# Reshaping a nanobody against an Acinetobacter head decoration protein

The nanobody in this run covered a varied patch of an Acinetobacter head decoration protein: a helical face rich in alanine, some short strands bearing an exposed phenylalanine, and loops with positively charged side chains. All structures and binding effects described here came from a prediction model, not from laboratory experiments.

Target: MVQTVTDSHSAVTDVIAWEVEGNHRPSRKNVTIAASQSLVNGQVIAFDGSGNVIKFSVQATNAAAGIYIGDPVVTGSGQTAQGVVIARDARFAEGKLAYASGVTAGEKTNAVTALAALNILPVRSA

Starting nanobody: QVQLQESGGGLVQPGGSLRLSCAASGTTIKNDLMGWYRQAPGKERELVASIYPGDLTFYAESVEGRFTISRDNVKNTLYLQMNSLKPEDTAMYYCRDFPDMSWGQGTQVTVSS

The two are predicted to dock like this:
Amino acid sequence: MVQTVTDSHSAVTDVIAWEVEGNHRPSRKNVTIAASQSLVNGQVIAFDGSGNVIKFSVQATNAAAGIYIGDPVVTGSGQTAQGVVIARDARFAEGKLAYASGVTAGEKTNAVTALAALNILPVRSA
Amino acid sequence: QVQLQESGGGLVQPGGSLRLSCAASGTTIKNDLMGWYRQAPGKERELVASIYPGDLTFYAESVEGRFTISRDNVKNTLYLQMNSLKPEDTAMYYCRDFPDMSWGQGTQVTVSS
Repeated sequence: MVQTVTDSHSAVTDVIAWEVEGNHRPSRKNVTIAASQSLVNGQVIAFDGSGNVIKFSVQATNAAAGIYIGDPVVTGSGQTAQGVVIARDARFAEGKLAYASGVTAGEKTNAVTALAALNILPVRSA
Repeated sequence: QVQLQESGGGLVQPGGSLRLSCAASGTTIKNDLMGWYRQAPGKERELVASIYPGDLTFYAESVEGRFTISRDNVKNTLYLQMNSLKPEDTAMYYCRDFPDMSWGQGTQVTVSS
């Protein structure tokens, strides 16, 4: 099967309402996704100690740094993958971000605050 | 094209202080998520502190209250003020510009009596 799970309900435009395009500081950044990850479109992400993308979690030093966009991706033990994140200057649909299991409401607020510092801001879905 | 140059490391006794600098070129750090990492011998690099545009900061639990990350947007330089140093802080310290994913060469901090 060449398709992933994106054809079920979720496309990038379900989450990202606006972004900067082009070759000067675009919102999208190519990244390496760390091993043992399962990311869906809209997943809030952080970077690990090696600079690879992981799910945003409850750890303070792994503060939210972007939003994964694209088809769902799963990496196994010892396996990485290439992907794309929104790393700056974008607008996302309020309520459409995905979070790791166990992330509390307060931690989600902290994540949104961190994303806002990168000019990644919520907008209300119509 | 982005270049990061760390400095300010050295040998210091426990309880002492150091200020690390990271001079950046090829980017304007004011608008970037920036961070300090460290790597002790035989260990993986770990994030120590990060700073967002607008100066929101985050710290590893092991250094909170002792280290302060800051930047000077005029000099395009990131800083790490390290106080109350402990032997466990001995490591090579690296700065990073997250959007570019660049690393510097690092500066050694050694805390020993």

Residues are numbered sequentially along each chain, without an antibody scheme. Every swap was made in the nanobody, and each trial was compared with the parent sequence, the best design up to that point.

## Trial 1: F58->N/D100->F

F58 in CDR2 rested on the target's A63, while D100 in CDR3 grazed its K29. With both swapped, the parent sequence was predicted to remain the better binder. The variant could not be placed reliably. Losing the ring at 58 may have hurt, though either swap could be responsible.

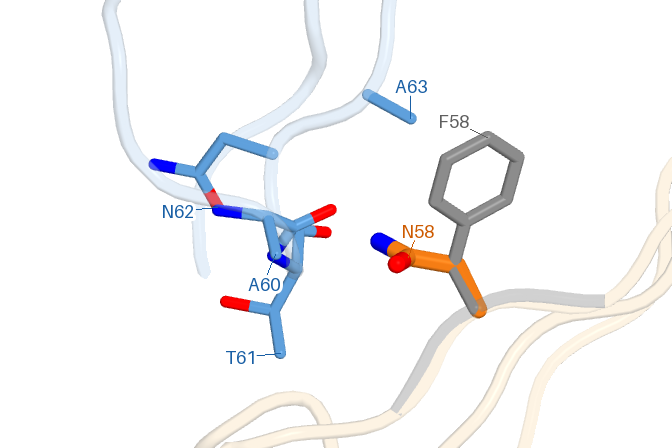
F58->N laid onto the parent's pose near target residues A60 to A63, with the old side chain gray, the new one orange and the target blue. Only one of the repeated predictions is pictured each time, with dashes for its possible hydrogen bonds; the description keeps to bonds found in a majority of the models.

## Trial 2: N31->D

N31 in CDR1 brushed the target's R25. As far as predicted binding went, the swap was detrimental, and it was dropped. An acid beside an arginine looks attractive, but no dependable pose emerged, and the contacts did not explain why.

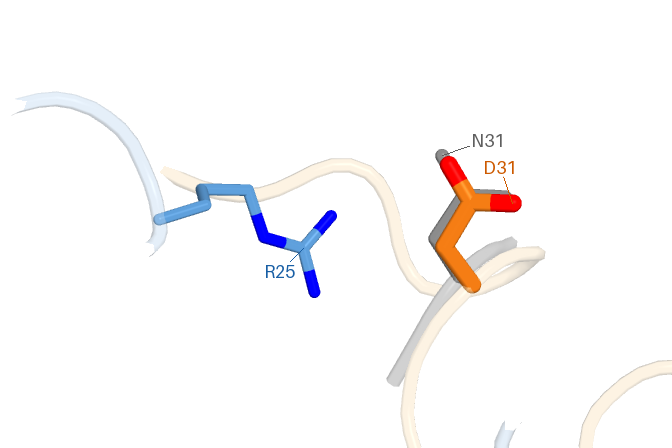
N31->D beside the target's R25.

## Trial 3: Y52->F/F58->G/F98->R

Y52 in CDR2 lay against the target's A63, A114, A117 and L118 and hydrogen-bonded to its A64 backbone. F58 touched target A63, and F98 in CDR3 met target F47. The computed call was unfavorable, so the parent stayed. The pose became uncertain, perhaps because a hydroxyl and two rings disappeared together.

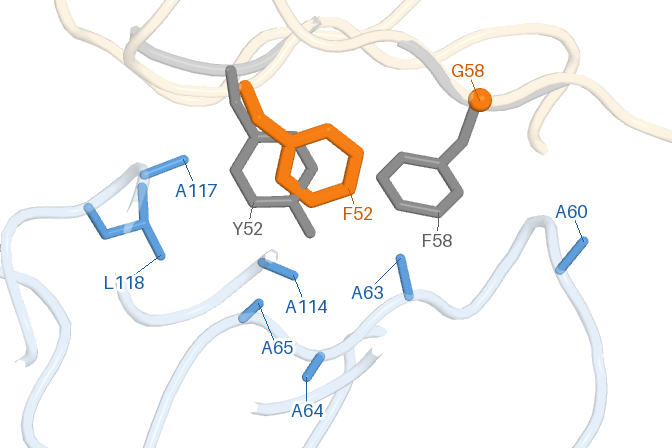
Y52->F/F58->G on the parent's pose, near target A63 to A65, A114, A117 and L118.

## Trial 4: T27->E/N31->Y/P99->D

T27 and N31 in CDR1 both skimmed the target's R25, and the backbone of P99 in CDR3 hydrogen-bonded to its K29. The predicted verdict was reduced binding, and the swaps were discarded. Despite adding acids near basic target residues, the variant found no convincing orientation.

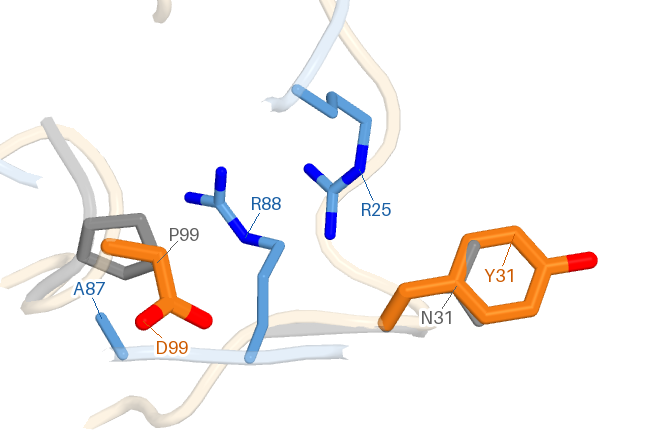
P99->D and N31->Y on the parent's pose, with target R25, A87 and R88.

## Trial 5: T27->L/Y59->L/F98->T

T27 lightly touched the target's R25, Y59 in CDR2 grazed its A60 and T61, and F98 leaned on its F47. With these swaps, the parent was predicted to be outperformed, and the variant replaced it.

L27 made no lasting contact, L59 brushed target T61, and T98 still met F47. The nanobody's framework Y37 lost its hydrogen bond to the target's D48 backbone. Nothing here accounted for the gain.

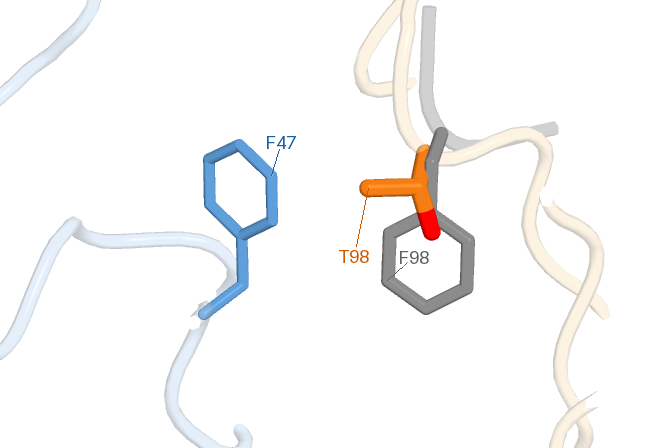
F98->T beside the target's F47.

## Trial 6: Y52->N

Y52 still bridged the target's A64 backbone and its A63, A114, A117 and L118. For modelled binding, this swap was strongly detrimental and was rejected. No reliable pose remained. Asparagine can hydrogen-bond, but it probably lacks the reach and broad face needed to cover this nonpolar patch as well.

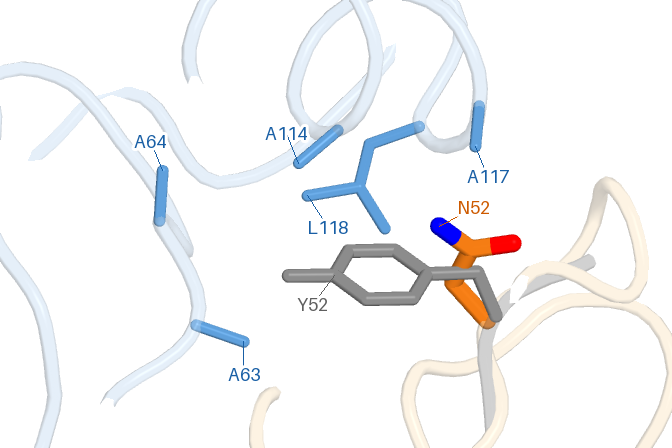
Y52->N on the parent's pose, among target A63, A64, A114, A117 and L118.

## Trial 7: S50->F/P53->A

In CDR2, S50 had no consistent target contact, while P53 sat against the target's A117 and L118. The prediction was very unfavorable, leaving the parent in place. The model could not settle on a pose. Phenylalanine may have crowded the interface, or alanine may have loosened a loop that proline had braced.

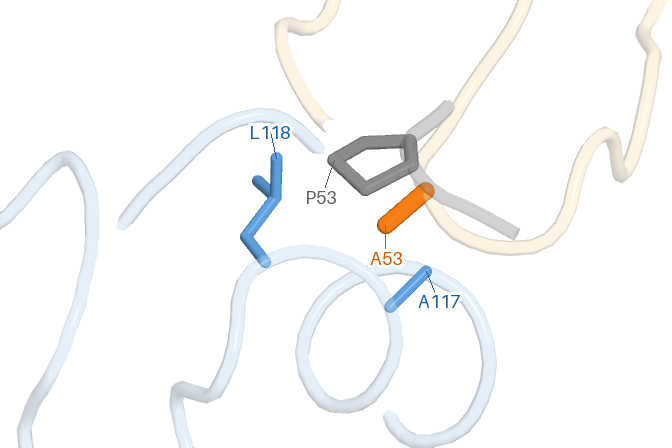
P53->A on the parent's pose, facing target A117 and L118.

## Trial 8: L59->Y/P99->T

L59 grazed the target's T61, and P99 now only skimmed its K29 and R88. The computed verdict was essentially unchanged binding, so the parent was kept. Y59 held no steady contact, and T99 made a backbone hydrogen bond to target K29, which apparently brought little net benefit.

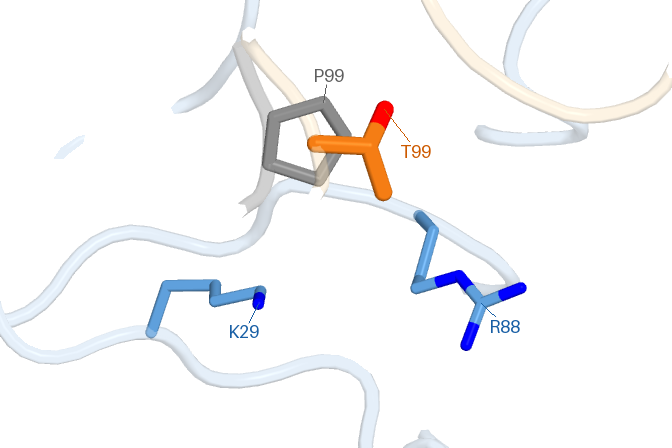
P99->T near target K29 and R88.

## Trial 9: N31->D/L59->Y/P99->W

N31, L59 and P99 had only glancing contacts, with the target's R25, T61 and K29/R88 respectively. The variant was predicted to outperform the parent and took its place.

D31 and Y59 stayed marginal. W99 made a backbone hydrogen bond to target K29 and pressed against K29, A87 and R88. Tryptophan's broad ring suits the hydrocarbon stretches of lysine and arginine, making it a plausible contributor, although this trial did not isolate it.

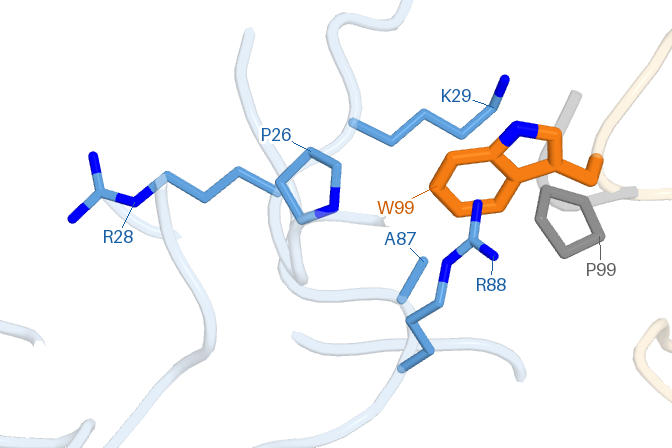
P99->W among target P26, R28, K29, A87 and R88.

## Trial 10: L27->T/D32->L

In CDR1, L27 had no regular partner, while D32 formed a salt bridge with the target's R25. In terms of predicted binding, the pair was beneficial and was carried forward. Neither new residue kept steady contact with the target. That left the gain unexplained, but suggested the salt bridge was dispensable.

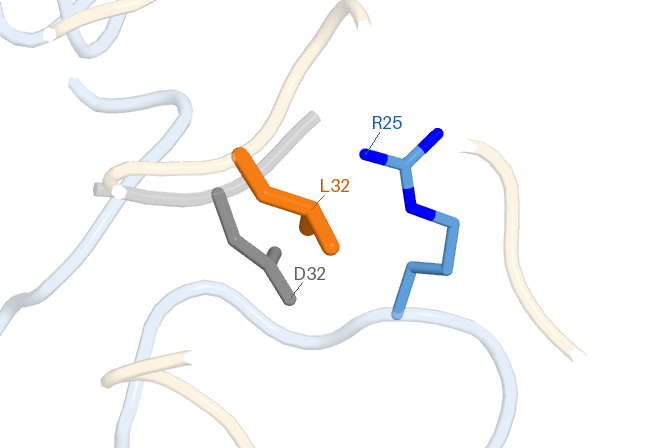
D32->L near the target's R25.

## Trial 11: Y52->N/P53->I/T98->V

Y52 held its usual place between the target's A64 and helix, P53 touched target L118, and T98 grazed target K29. The computed call was heavily unfavorable, and the parent stood. No trustworthy pose appeared. Y52->N had been very costly alone, so little could be learned about the other swaps.

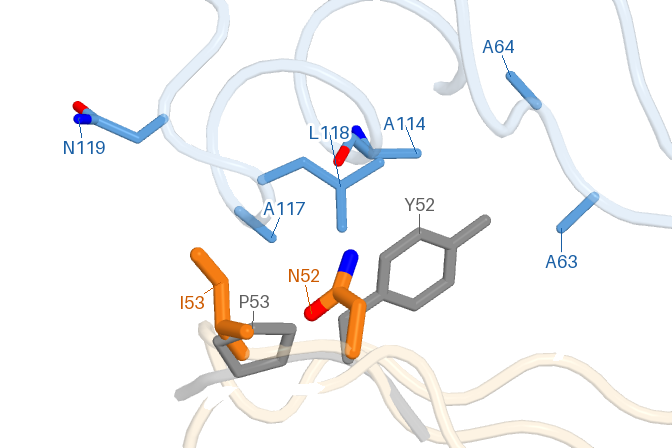
Y52->N/P53->I on the parent's pose, near target A63, A64, A114, A117 and L118.

## Trial 12: D31->E/T98->I

D31 and T98 made only light contact, with the target's R25 and K29 respectively. The predicted verdict was improved binding, and this became the parent sequence.

E31 stayed peripheral, while I98 settled against target F47, a natural partner for a hydrophobic side chain. The nanobody's L47 gained contact with target A63, its F58 met target Q59, and its Y52 hydrogen-bonded to Q59. Its L56 lost target A114, and W99 lost the K29 hydrogen bond. The benefit may have come from this broader reseating.

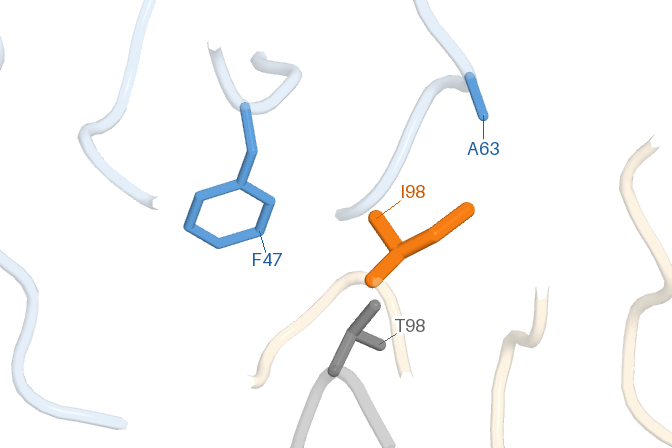
T98->I with target F47 and A63.

## Trial 13: Y52->K/L56->I

Y52 hydrogen-bonded to the target's Q59 and A64 backbone while covering A114, A117 and L118. L56 in CDR2 rested on target T113 and A117. After these swaps, the parent was expected to be by far the better binder, and it stayed. The variant's placement was uncertain. A flexible, charged lysine seems ill suited to this nonpolar patch, though isoleucine may have contributed.

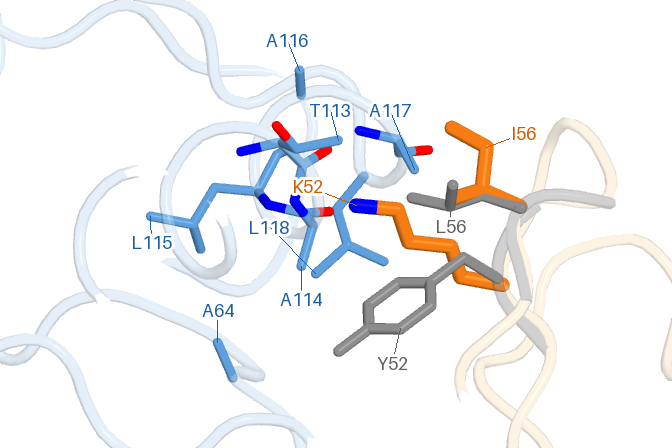
Y52->K/L56->I on the parent's pose, beside target A64 and T113 to L118.

## Trial 14: S50->N/L56->I

S50 brushed the target's Q59 and A63, and L56 lay on its T113 and A117. For predicted binding, the pair was severely detrimental and was dropped.

N50 grazed A63, and I56 scarcely reached the helix. The nanobody's F58 gained target A63, but its L33 lost target A65, its L47 lost A63, and Y52 lost the Q59 hydrogen bond. Extra bulk at 50 or earlier branching at 56 may have spoiled the fit.

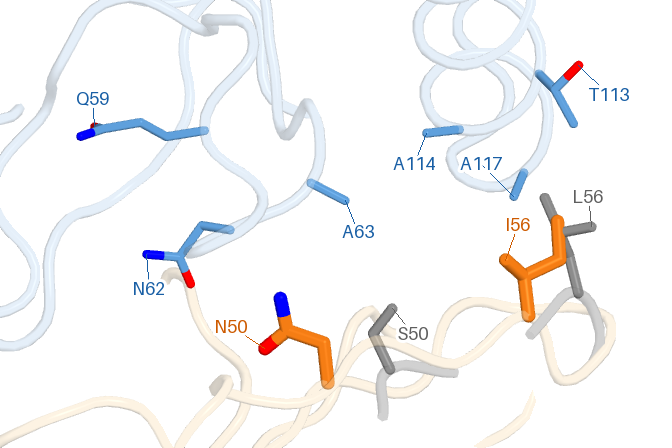
S50->N/L56->I near target Q59, A63, T113 and A117.

## Trial 15: F58->L

F58 lay against the target's Q59 and N110. The model's call was strongly unfavorable, so phenylalanine stayed. L58 touched target A63 instead, while the nanobody's L47 lost that contact and Y52 lost its bond to Q59. A flat ring probably spanned this site better than a shorter, branched chain could.

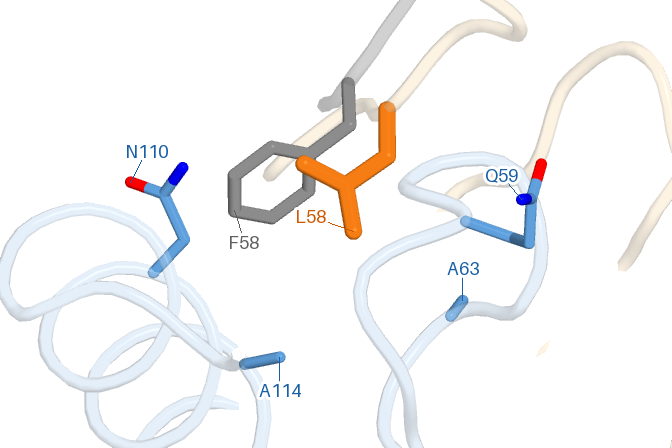
F58->L among target Q59, A63, N110 and A114.

## Trial 16: E31->N/I98->F/W99->K

E31 skimmed the target's R25, I98 met its F47, and W99 covered its K29, V31, F47, A65, V85 and A87. The computed verdict was greatly reduced binding, and the parent was retained. No credible pose was found. Lysine at 99 may have been the trouble, replacing a broad ring with a positive charge near target K29.

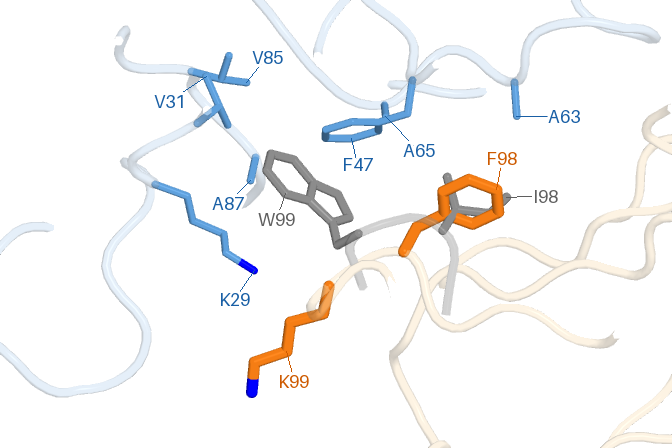
I98->F/W99->K on the parent's pose, with target K29, V31, F47, A65, V85 and A87.

## Trial 17: I98->F

I98 rested on the target's F47. With this swap alone, the parent was predicted to be surpassed, and the variant was adopted.

F98 kept the F47 contact. W99 left target V31, F47 and V85, regaining R88 and its backbone hydrogen bond to K29, and the nanobody's M101 also met K29. In this setting, the ring seemed to help seat CDR3. The result also pointed to E31->N or W99->K as the problem in trial 16.

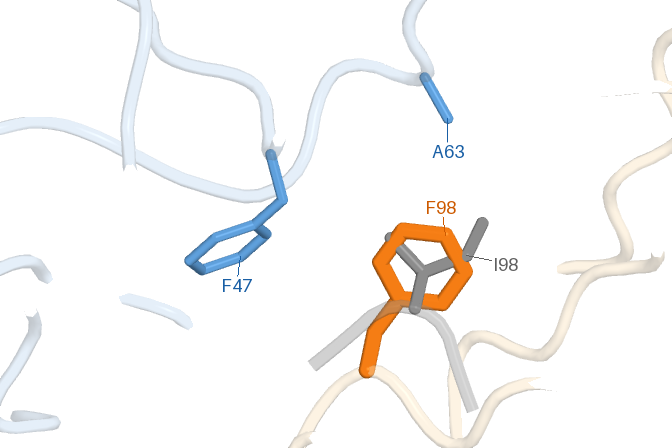
I98->F beside target F47 and A63.

## The resulting design

Trial 17 gave the best design overall, predicted to bind far better than the start, with a confidently modelled interface. After reversions at 27, 59 and 98, the net swaps were N31->E/D32->L/P99->W.

Final nanobody: QVQLQESGGGLVQPGGSLRLSCAASGTTIKELLMGWYRQAPGKERELVASIYPGDLTFYAESVEGRFTISRDNVKNTLYLQMNSLKPEDTAMYYCRDFWDMSWGQGTQVTVSS

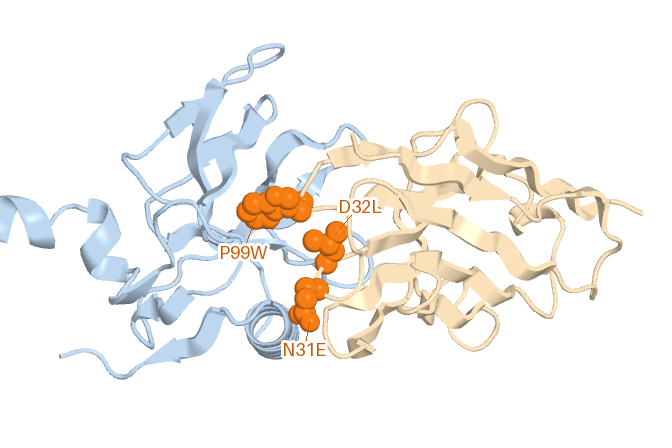
The whole final complex, with the target pale blue, the nanobody pale orange and side chains differing from the start as orange spheres.

## What this target wants

The predictions favor an aromatic, largely nonpolar CDR2. Y52 covered the target's A114, A117 and L118 while hydrogen-bonding to Q59 and the A64 backbone, and F58 spanned target Q59 and N110. P53, L56 and a small S50 look worth keeping, although they were only changed alongside other residues.

In CDR3, the predictions favor F98 against target F47, at least when paired with W99 on target K29, A87 and R88. Support came from the nanobody's R96, bonded to the target's D48 and G49 backbone, along with its L33, L47, M101 and W103.

The computed results argue against replacing Y52, removing the ring at 58 and, more tentatively, putting charge at 99. They give little reason to chase target R25 with acidic residues, since the best design had no salt bridge there.